Fitting a nanobody to an acidic, aromatic site on a DUF4166 protein

The site on this DUF4166 domain-containing protein from Streptomycetaceae mixed acidic side chains with aromatic rings and exposed strand backbone. A binder had to cover the nonpolar surface without stranding the charges and hydrogen-bonding groups beside it. All structures and outcomes here were computed, and none was tested experimentally.

Target sequence: MRNKDIEDSKVVGRLAEALSSGALVRVHRSAIPGADRLDGFVVGTSAAWTLIALCSDVQLDGWAAVRTADVTKVGWRGGTDCLTVRALRRRGRWPARAPEPGLVLDGLADLAEGASRAFGLVSLHVERDAPDACWIGEVAAVRPKSLRLREVDTEARWYPQLSKFPFEDVTRVGFGGRYERTLLEFAGPYR

Starting nanobody: QVQLQQSGGGLVQAGGSLRLSCAASGRTYGTPDMGWFRQAPGKEREFVGGINGADGSTTYADSVRGRFTISRDDAKATVYLQMNSLKPEDTAVYYCATRLGTYYKKTGTGALIWGQGTQVTVSS

Modelled complex:
């Protein structure tokens, strides 16, 4: 049995355990320099993409989807009885839930379009090139190898031109968080 | 990561002209705004002018309006500052800057990425 096969099996197994238990985890993507560790709850996984309900400061804050192949470690953060889980349970927020309607996690195109349709704005990350930044907007079109994003700026103003994001460059898709909802509230729909 | 490389500048007599360039390198995503700033000795950095990434519209500080023009060449990922009718008061180090993304985790909002600066000296 090859060492790589053992390590891949361990990560897949840990993702499955996190999904079924509702445990608070930290997801590591250590092969991407500067990429954030993601704290939260695994709420969906496929061979291609893993969906995390993000949690910080004892609060849920939207979702992030990352490529399953990029996950290098799933750290257990106090199981199902730590302060964060106890607080979320008391508030009726545990176990954390996948978004409704459910998202197709098999490929970036369906994931990003579905998230944009359901939540309006998505955050696209290209962490191998720019680990400290993301671009936020609506998915306006899907091309054979790229997404077209209609961006909002930091003042919630729409850019009328579309930006190109090649599929292979996108490492993370965020949506439904407080910042995305605030930007959409003030930007309104694109006209 | 995006880096901004400036060029141009130098010494010119009052009434003369210079063109500064600011070239972006590295992979770019989105359609970022670009701006020019300057800092004279003993003064704070001040806005000179900017170009909106989405529609190409320009804005200028009152002190340079009508004398300075910002343009861009998207094929070269380069923004230019054409400075005409230069005055000794325009003597400064000029910087270009851009915003990176809608969110920049070091500041929590869009932050400026700066070029290295270019000296412009206008003699009387």
């Amino acid at each position: 049995m090859r060492n790589k096969d053992i390590e891949d099996s361990k990560v897949v197994g840990r993702l499955a355990e996190a999904l079924s238990s509702g445990a608070l985890v930290r997801v590591h993507r250590s092969a991407i320099p500067g990429a954030d560790r993601l704290d939260g709850f695994v709420v969906g996984t496929s061979a291609a993409w893993t969906l995390i309900a993000l949690c910080s400061d004892v609060q849920l804050d939207g979702w992030a989807a990352v490529r399953t192949a990029d996950v290098t470690k799933v750290g257990w953060r106090g199981g199902t009885d730590c302060l964060t889980v106890r607080a979320l349970r008391r508030r009726g927020r545990w176990p954390a839930r996948a978004p409704e309607p459910g998202l197709v996690l098999d490929g970036l195109a369906d994931l990003a379009e579905g998230a944009s349709r359901a939540f309006g704005l998505v955050s696209l990350h290209v962490e191998r090139d720019a680990p400290d930044a993301c671009w936020i907007g609506e998915v306006a079109a899907v091309r054979p190898k790229s997404l077209r994003l209609r961006e909002v700026d930091t003042e919630a103003r729409w850019y009328p031109q579309l930006s190109k994001f090649p599929f292979e460059d996108v490492t993370r898709v965020g949506f439904g968080g407080r910042y995305e909802r605030t930007l959409l509230e003030f930007a309104g729909p694109y006209r | 990561q995006v880096q901004l490389q400036q060029s141009g500048g130098g010494l010119v007599q009052a009434g003369g002209s210079l063109r500064l360039s600011c070239a972006a390198s590295g992979r770019t995503y989105g359609t970022p705004d670009m701006g020019w700033f300057r800092q004279a000795p003993g003064k704070e950095r001040e806005f000179v002018g900017g170009i909106n990434g989405a529609d190409g519209s320009t804005t200028y500080a009152d002190s340079v309006r009508g004398r300075f023009t910002i343009s861009r060449d998207d094929a070269k990922a380069t923004v230019y500052l054409q400075m005409n009718s230069l005055k000794p008061e325009d003597t400064a180090v000029y910087y270009c800057a851009t915003r990176l993304g809608t969110y920049y985790k070091k500041t929590g909002t869009g932050a400026l990425i700066w070029g290295q600066g270019t000296q412009v000296t206008v003699s009387s």

Residues are numbered sequentially along each chain, with no antibody numbering scheme. At the start, the binder's CDR1 lay against the target's Trp135, Phe165 and Asp169, while CDR3 formed backbone hydrogen bonds with the target's Cys134 and Asp132.

The first mutant, G30L, seemed in the prediction to bind less strongly than the starting design. The binder's Gly30, in CDR1, had sat just within reach of the target's Trp135, Glu151, Ser163 and Phe165. With leucine there, no reliable binding arrangement emerged, suggesting that the gap was too tight or that the loop needed glycine's backbone freedom.

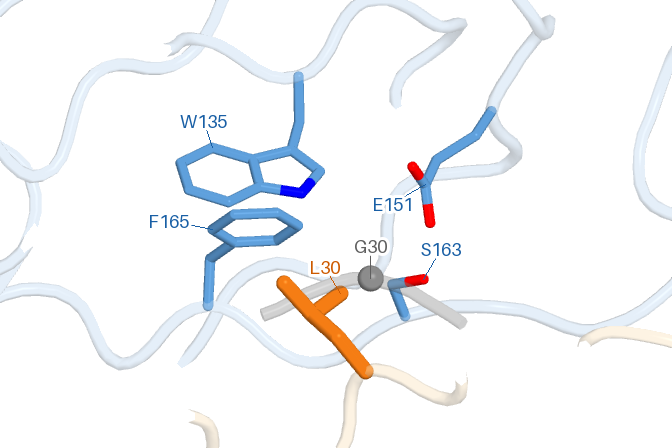
G30L laid onto the earlier pose near target Trp135, Glu151, Ser163 and Phe165, with the old side chain gray, the new one orange and target residues blue. These views use one predicted model apiece and draw its polar contacts as dashes; the discussion ignores those that don't recur across predictions.

After A54E, the modelled interface was plausibly less stable. Ala54, in the binder's CDR2, had grazed the target's Pro160 and Gln161, and the mutant could not be placed with confidence. An added negative charge may have suited this acidic target poorly, although those light contacts did not establish a cause.

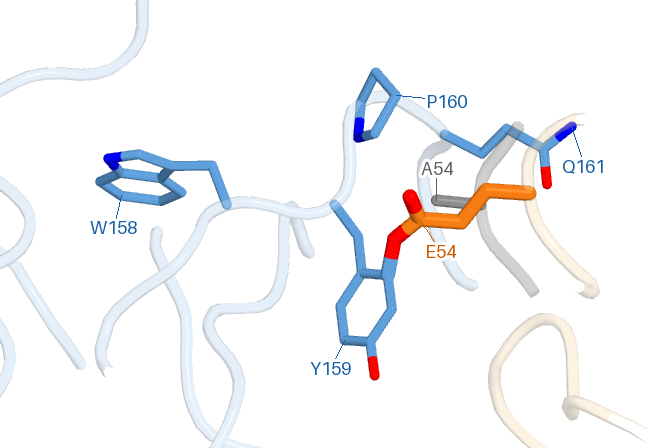
A54E beside target Tyr159, Pro160 and Gln161.

G101W+T102W+Y103W was predicted to perform worse than the best design so far, still the starting sequence. In the binder's CDR3, Gly101 had brushed the target's Cys134 and Trp135. Thr102 and Tyr103 had paired backbone to backbone with Cys134, with Thr102 also hydrogen bonding to the backbone of target Ile136 and Val152, and Tyr103 resting against Tyr179. The mutant had no convincing pose. Consecutive tryptophans may have crowded this close pairing, but none could be blamed individually.

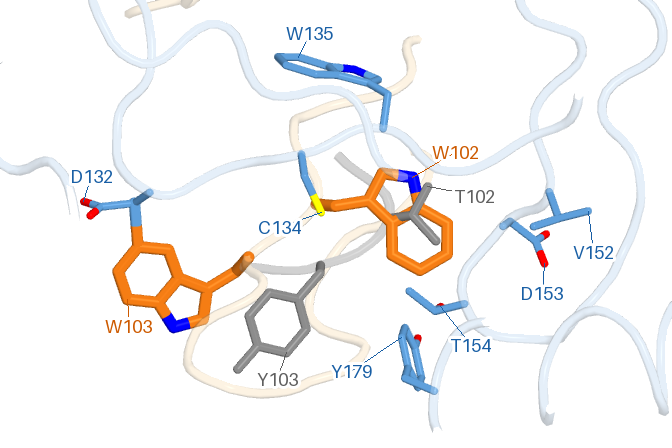
T102W and Y103W near target Cys134, Trp135, Val152 and Tyr179.

Y29D+G30S+Y103F was likely detrimental to predicted binding. The binder's Tyr29, in CDR1, had nestled against the target's Val126, Trp135 and Phe165 and hydrogen bonded to Asp129 and Asp169. Aspartate replaced that ring with a charge like its neighbors', while serine filled out position 30 and phenylalanine removed the hydroxyl at 103. The placement became uncertain, and these effects could not be separated.

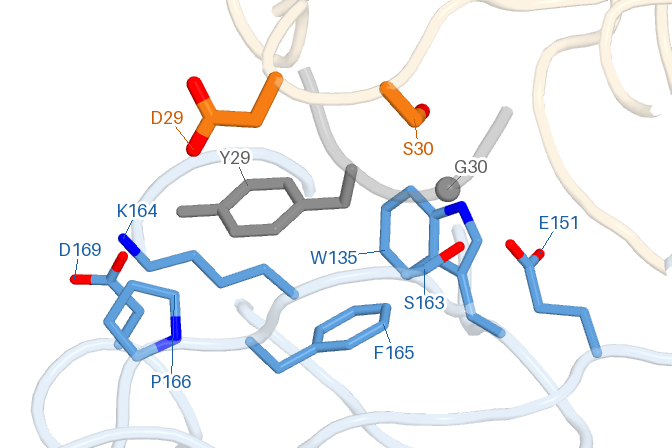
Y29D and G30S laid onto the earlier pose near target Trp135, Phe165 and Asp169.

Between the best design so far and G30Y+L100I+Y104K, the better predicted binder was the former. In the binder's CDR3, Leu100 had leaned on the target's Ala133 and Trp135, and Tyr104 on Asp132. The mutant found no dependable fit. Given G30L, a ring at position 30 was a reasonable suspect, though the other substitutions may have contributed.

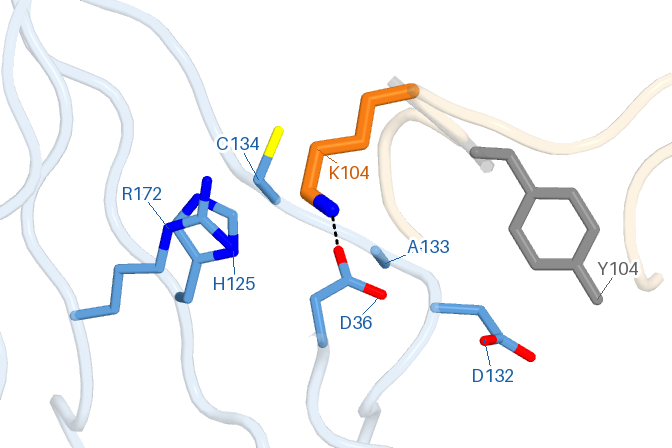
Y104K near target Asp36, Asp132 and Ala133.

The T31I mutant appeared in the model to bind more strongly than the best design so far. Thr31, in the binder's CDR1, had offered only a backbone hydrogen bond to the target's Glu151. Isoleucine kept it and added packing against Tyr159, Gln161 and Ser163, while the binder's Asp33 also settled against Tyr159. The larger nonpolar side chain probably covered surface that threonine had left open. T31I was carried forward.

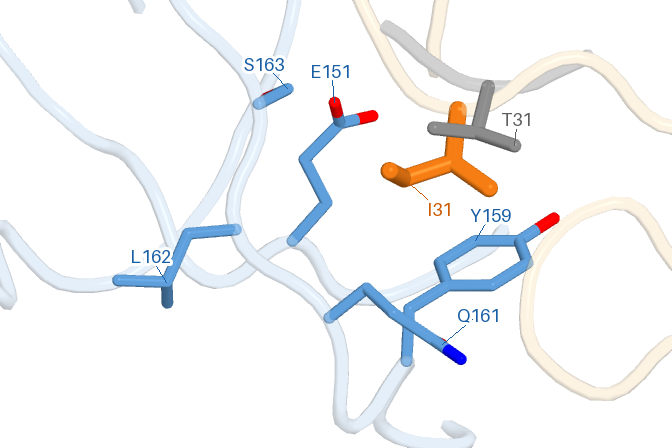
T31I beside target Glu151, Tyr159, Gln161 and Ser163.

With I31T+D33T+L112Y, the computed interface was plausibly less stable. Back at threonine, binder position 31 lost its packing, and its backbone bonded to the target's Tyr159 instead of Glu151. Thr33 only skimmed Tyr159, which Asp33 had both packed against and hydrogen bonded to. Neither residue at CDR3 position 112 made lasting contact. The binder's Ala54 lost its hold on target Pro160 and Gln161, though Tyr104 gained contact with Ala133. Loosening around Tyr159 was the likeliest explanation, and the T31I design stood.

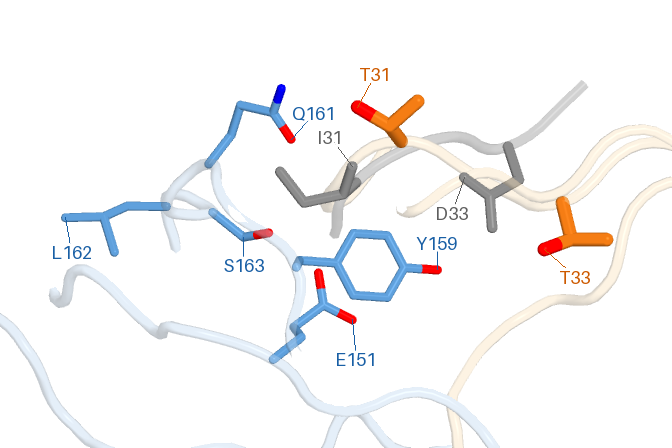
I31T and D33T near target Glu151, Tyr159 and Gln161.

L100W+Y103W+G110T was predicted to outperform the best design so far. The binder's Trp100 stayed against the target's Trp135 and reached Ala130 in place of Ala133. Trp103 preserved the contacts with Cys134 and Tyr179, and Thr110, like the glycine before it in CDR3, scarcely met Thr154. The binder's Thr102 gained packing on Trp135 but lost its bond to Val152. Broader aromatic coverage may have helped, although no substitution was isolated. Trp103 was evidently tolerated here, which shifted suspicion in the earlier tryptophan mutant toward positions 101 and 102. All three substitutions were kept.

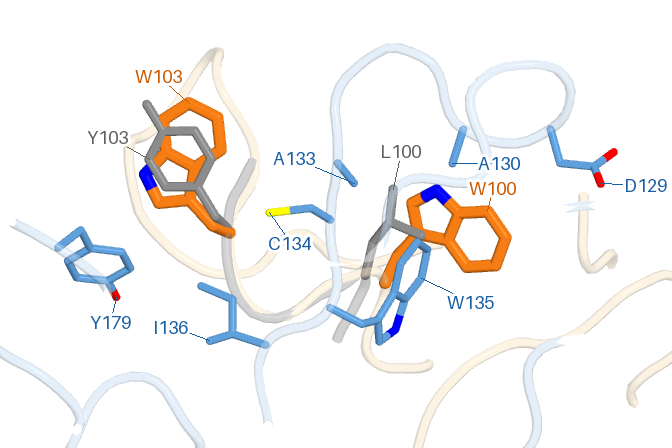
Y103W and L100W near target Ala130, Cys134, Trp135 and Tyr179.

G30N+T102L+Y104G was likely very detrimental to predicted binding, relative to that new best design. No trustworthy pose remained. Asparagine put a side chain at the binder's close-set position 30, leucine removed the Thr102 hydroxyl that probably bonded to the backbone of target Ile136, and glycine took away the ring lying on Asp132. Any of these could have contributed.

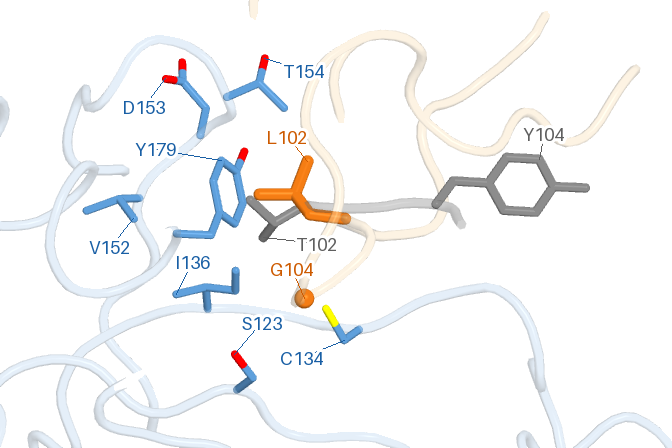
T102L and Y104G near target Cys134, Ile136 and Asp153.

Of R27D+W100E+K105N and the best design so far, the latter was by far the better predicted binder. The binder's Arg27, in CDR1, had formed salt bridges with the target's Asp129 and Asp169, and Lys105, in CDR3, with Asp36 and Asp132. The mutant gave up both positive charges, added negative ones and lost the Trp100 ring against target Trp135. Repulsion and lost packing could together explain why it had no credible placement.

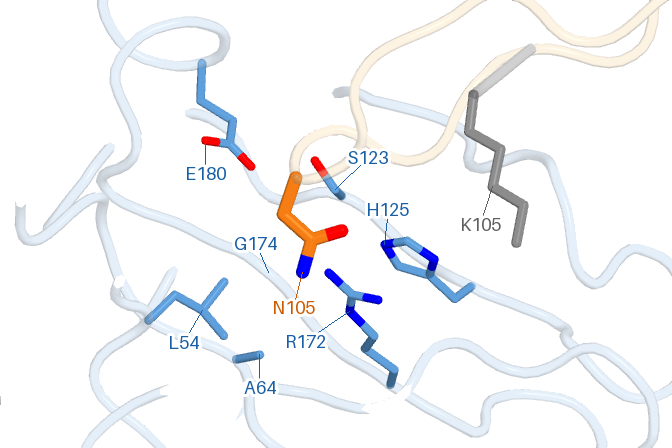
K105N laid onto the earlier pose, with target residues including His125, Arg172 and Glu180.

Y29D on its own seemed, by prediction, to bind far less strongly than the best design so far, and its position on the target was unresolved. Aspartate could not replace the binder's tyrosine ring against target Val126, Trp135 and Phe165, and would presumably have repelled Asp129 and Asp169, which had been hydrogen-bond partners. This substitution could therefore have accounted for the earlier result with Y29D+G30S+Y103F.

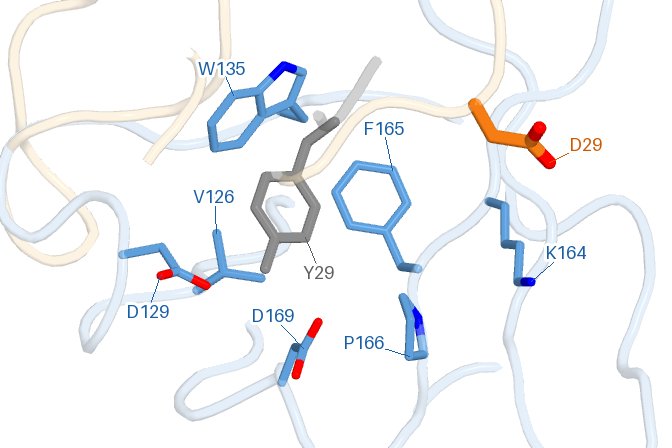
Y29D laid onto the earlier pose among target Val126, Asp129, Trp135, Phe165 and Asp169.

After D33I, the modelled interface was plausibly more stable. This CDR1 position gave up its hydrogen bond to the target's Tyr159 but still packed against it. The binder's Ala54 gained packing on target Gln161, and Asp55 a hydrogen bond to it. Isoleucine probably suited the ring better than a carboxylate did, while reaching it more fully than threonine had. D33I joined the design.

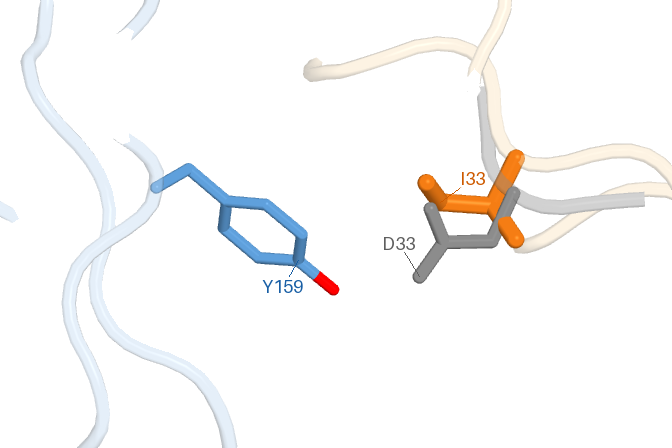
D33I beside target Tyr159.

G101E was predicted to perform far worse than the best design so far. The binder's Gly101 had lain lightly along the target's Ala133, Cys134 and Trp135, and with glutamate the complex could not be modelled reliably. There was probably little room so near the paired backbone, consistent with the mutant containing G101W, and nearby target Glu151 and Asp153 may also have repelled the charge.

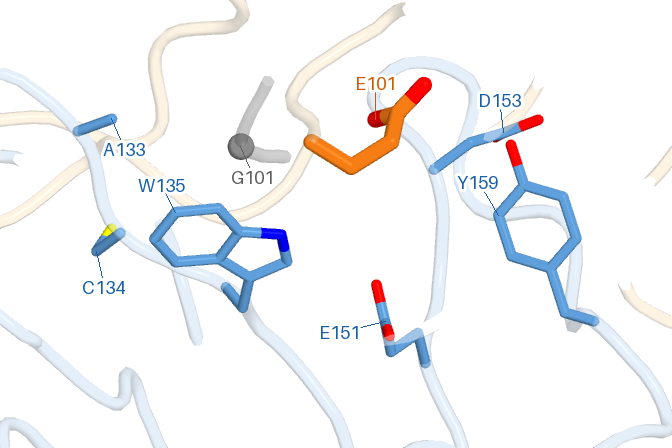
G101E laid onto the earlier pose near target Cys134, Trp135, Glu151 and Asp153.

Y104S was likely beneficial for predicted binding. The binder's Tyr104 had packed on the target's Asp132, whereas serine only brushed Asp132 and Ala133. The binder's Lys105 gained a hydrogen bond to the backbone of target Gly34 and Lys106 gained packing on Asp132, although Tyr29 lost its backbone bond to Trp135. Removing the ring may have let the lysines settle closer. It also suggested that losing the ring was not what had hurt the mutants containing Y104K or Y104G. Y104S was retained.

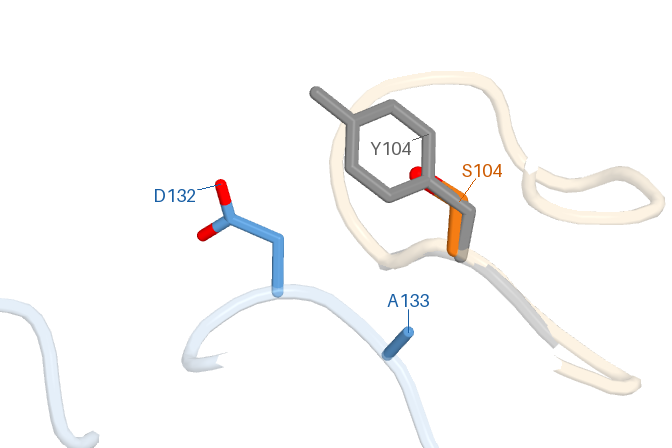
Y104S beside target Asp132 and Ala133.

Between R99K and the best design so far, neither was the better predicted binder. The binder's Arg99, in CDR3, had formed a salt bridge with the target's Glu151 and packed against Tyr159. Lysine kept the bridge but not the packing, while the binder's Trp103 gained packing on Cys134. Preserving the charge was apparently enough, and arginine stayed.

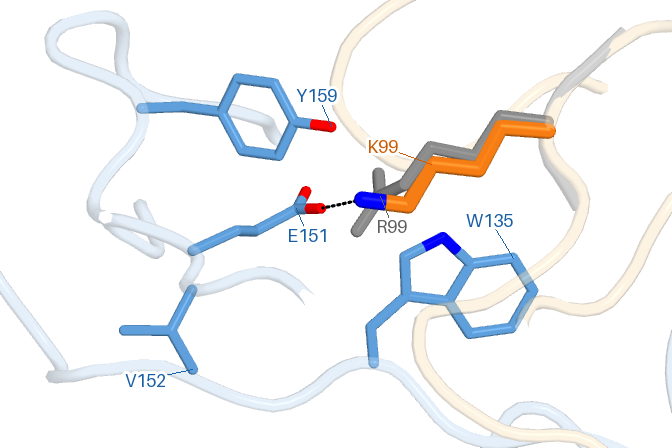
R99K near target Glu151 and Tyr159.

The best design overall carried T31I+D33I+L100W+Y103W+Y104S+G110T. It was predicted to bind far better than the start, with a confidently modelled interface.

Final nanobody: QVQLQQSGGGLVQAGGSLRLSCAASGRTYGIPIMGWFRQAPGKEREFVGGINGADGSTTYADSVRGRFTISRDDAKATVYLQMNSLKPEDTAVYYCATRWGTWSKKTGTTALIWGQGTQVTVSS

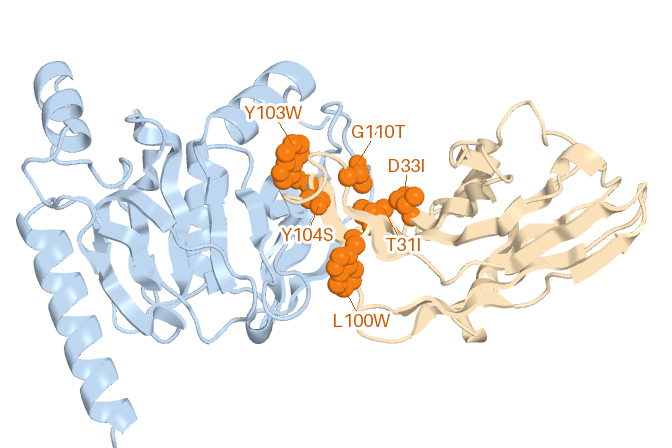
The final complex, with the target pale blue, the binder pale orange and side chains that differ from the start as orange spheres.

For this target, the predictions favored tyrosine at binder position 29, covering target Trp135 and Phe165 while bonding to Asp129 and Asp169, and isoleucines at 31 and 33 against Tyr159. They favored keeping the backbone of binder Thr102 and position 103 paired with target Cys134, with a small side chain such as serine at 104. Tryptophans at 100 and 103 fitted well, though their benefit was seen only together with G110T. Positive side chains at binder positions 27, 99, 105 and 106 matched the target's Asp169, Glu151, Asp36 and Asp132, with either arginine or lysine serving at 99. The predictions argued against replacing the binder's Gly30 or Gly101 and against acidic residues at 29, 54 or 101. Evidence against enlarging Thr102 or removing the positive charges at 27 and 105 came only from combined substitutions.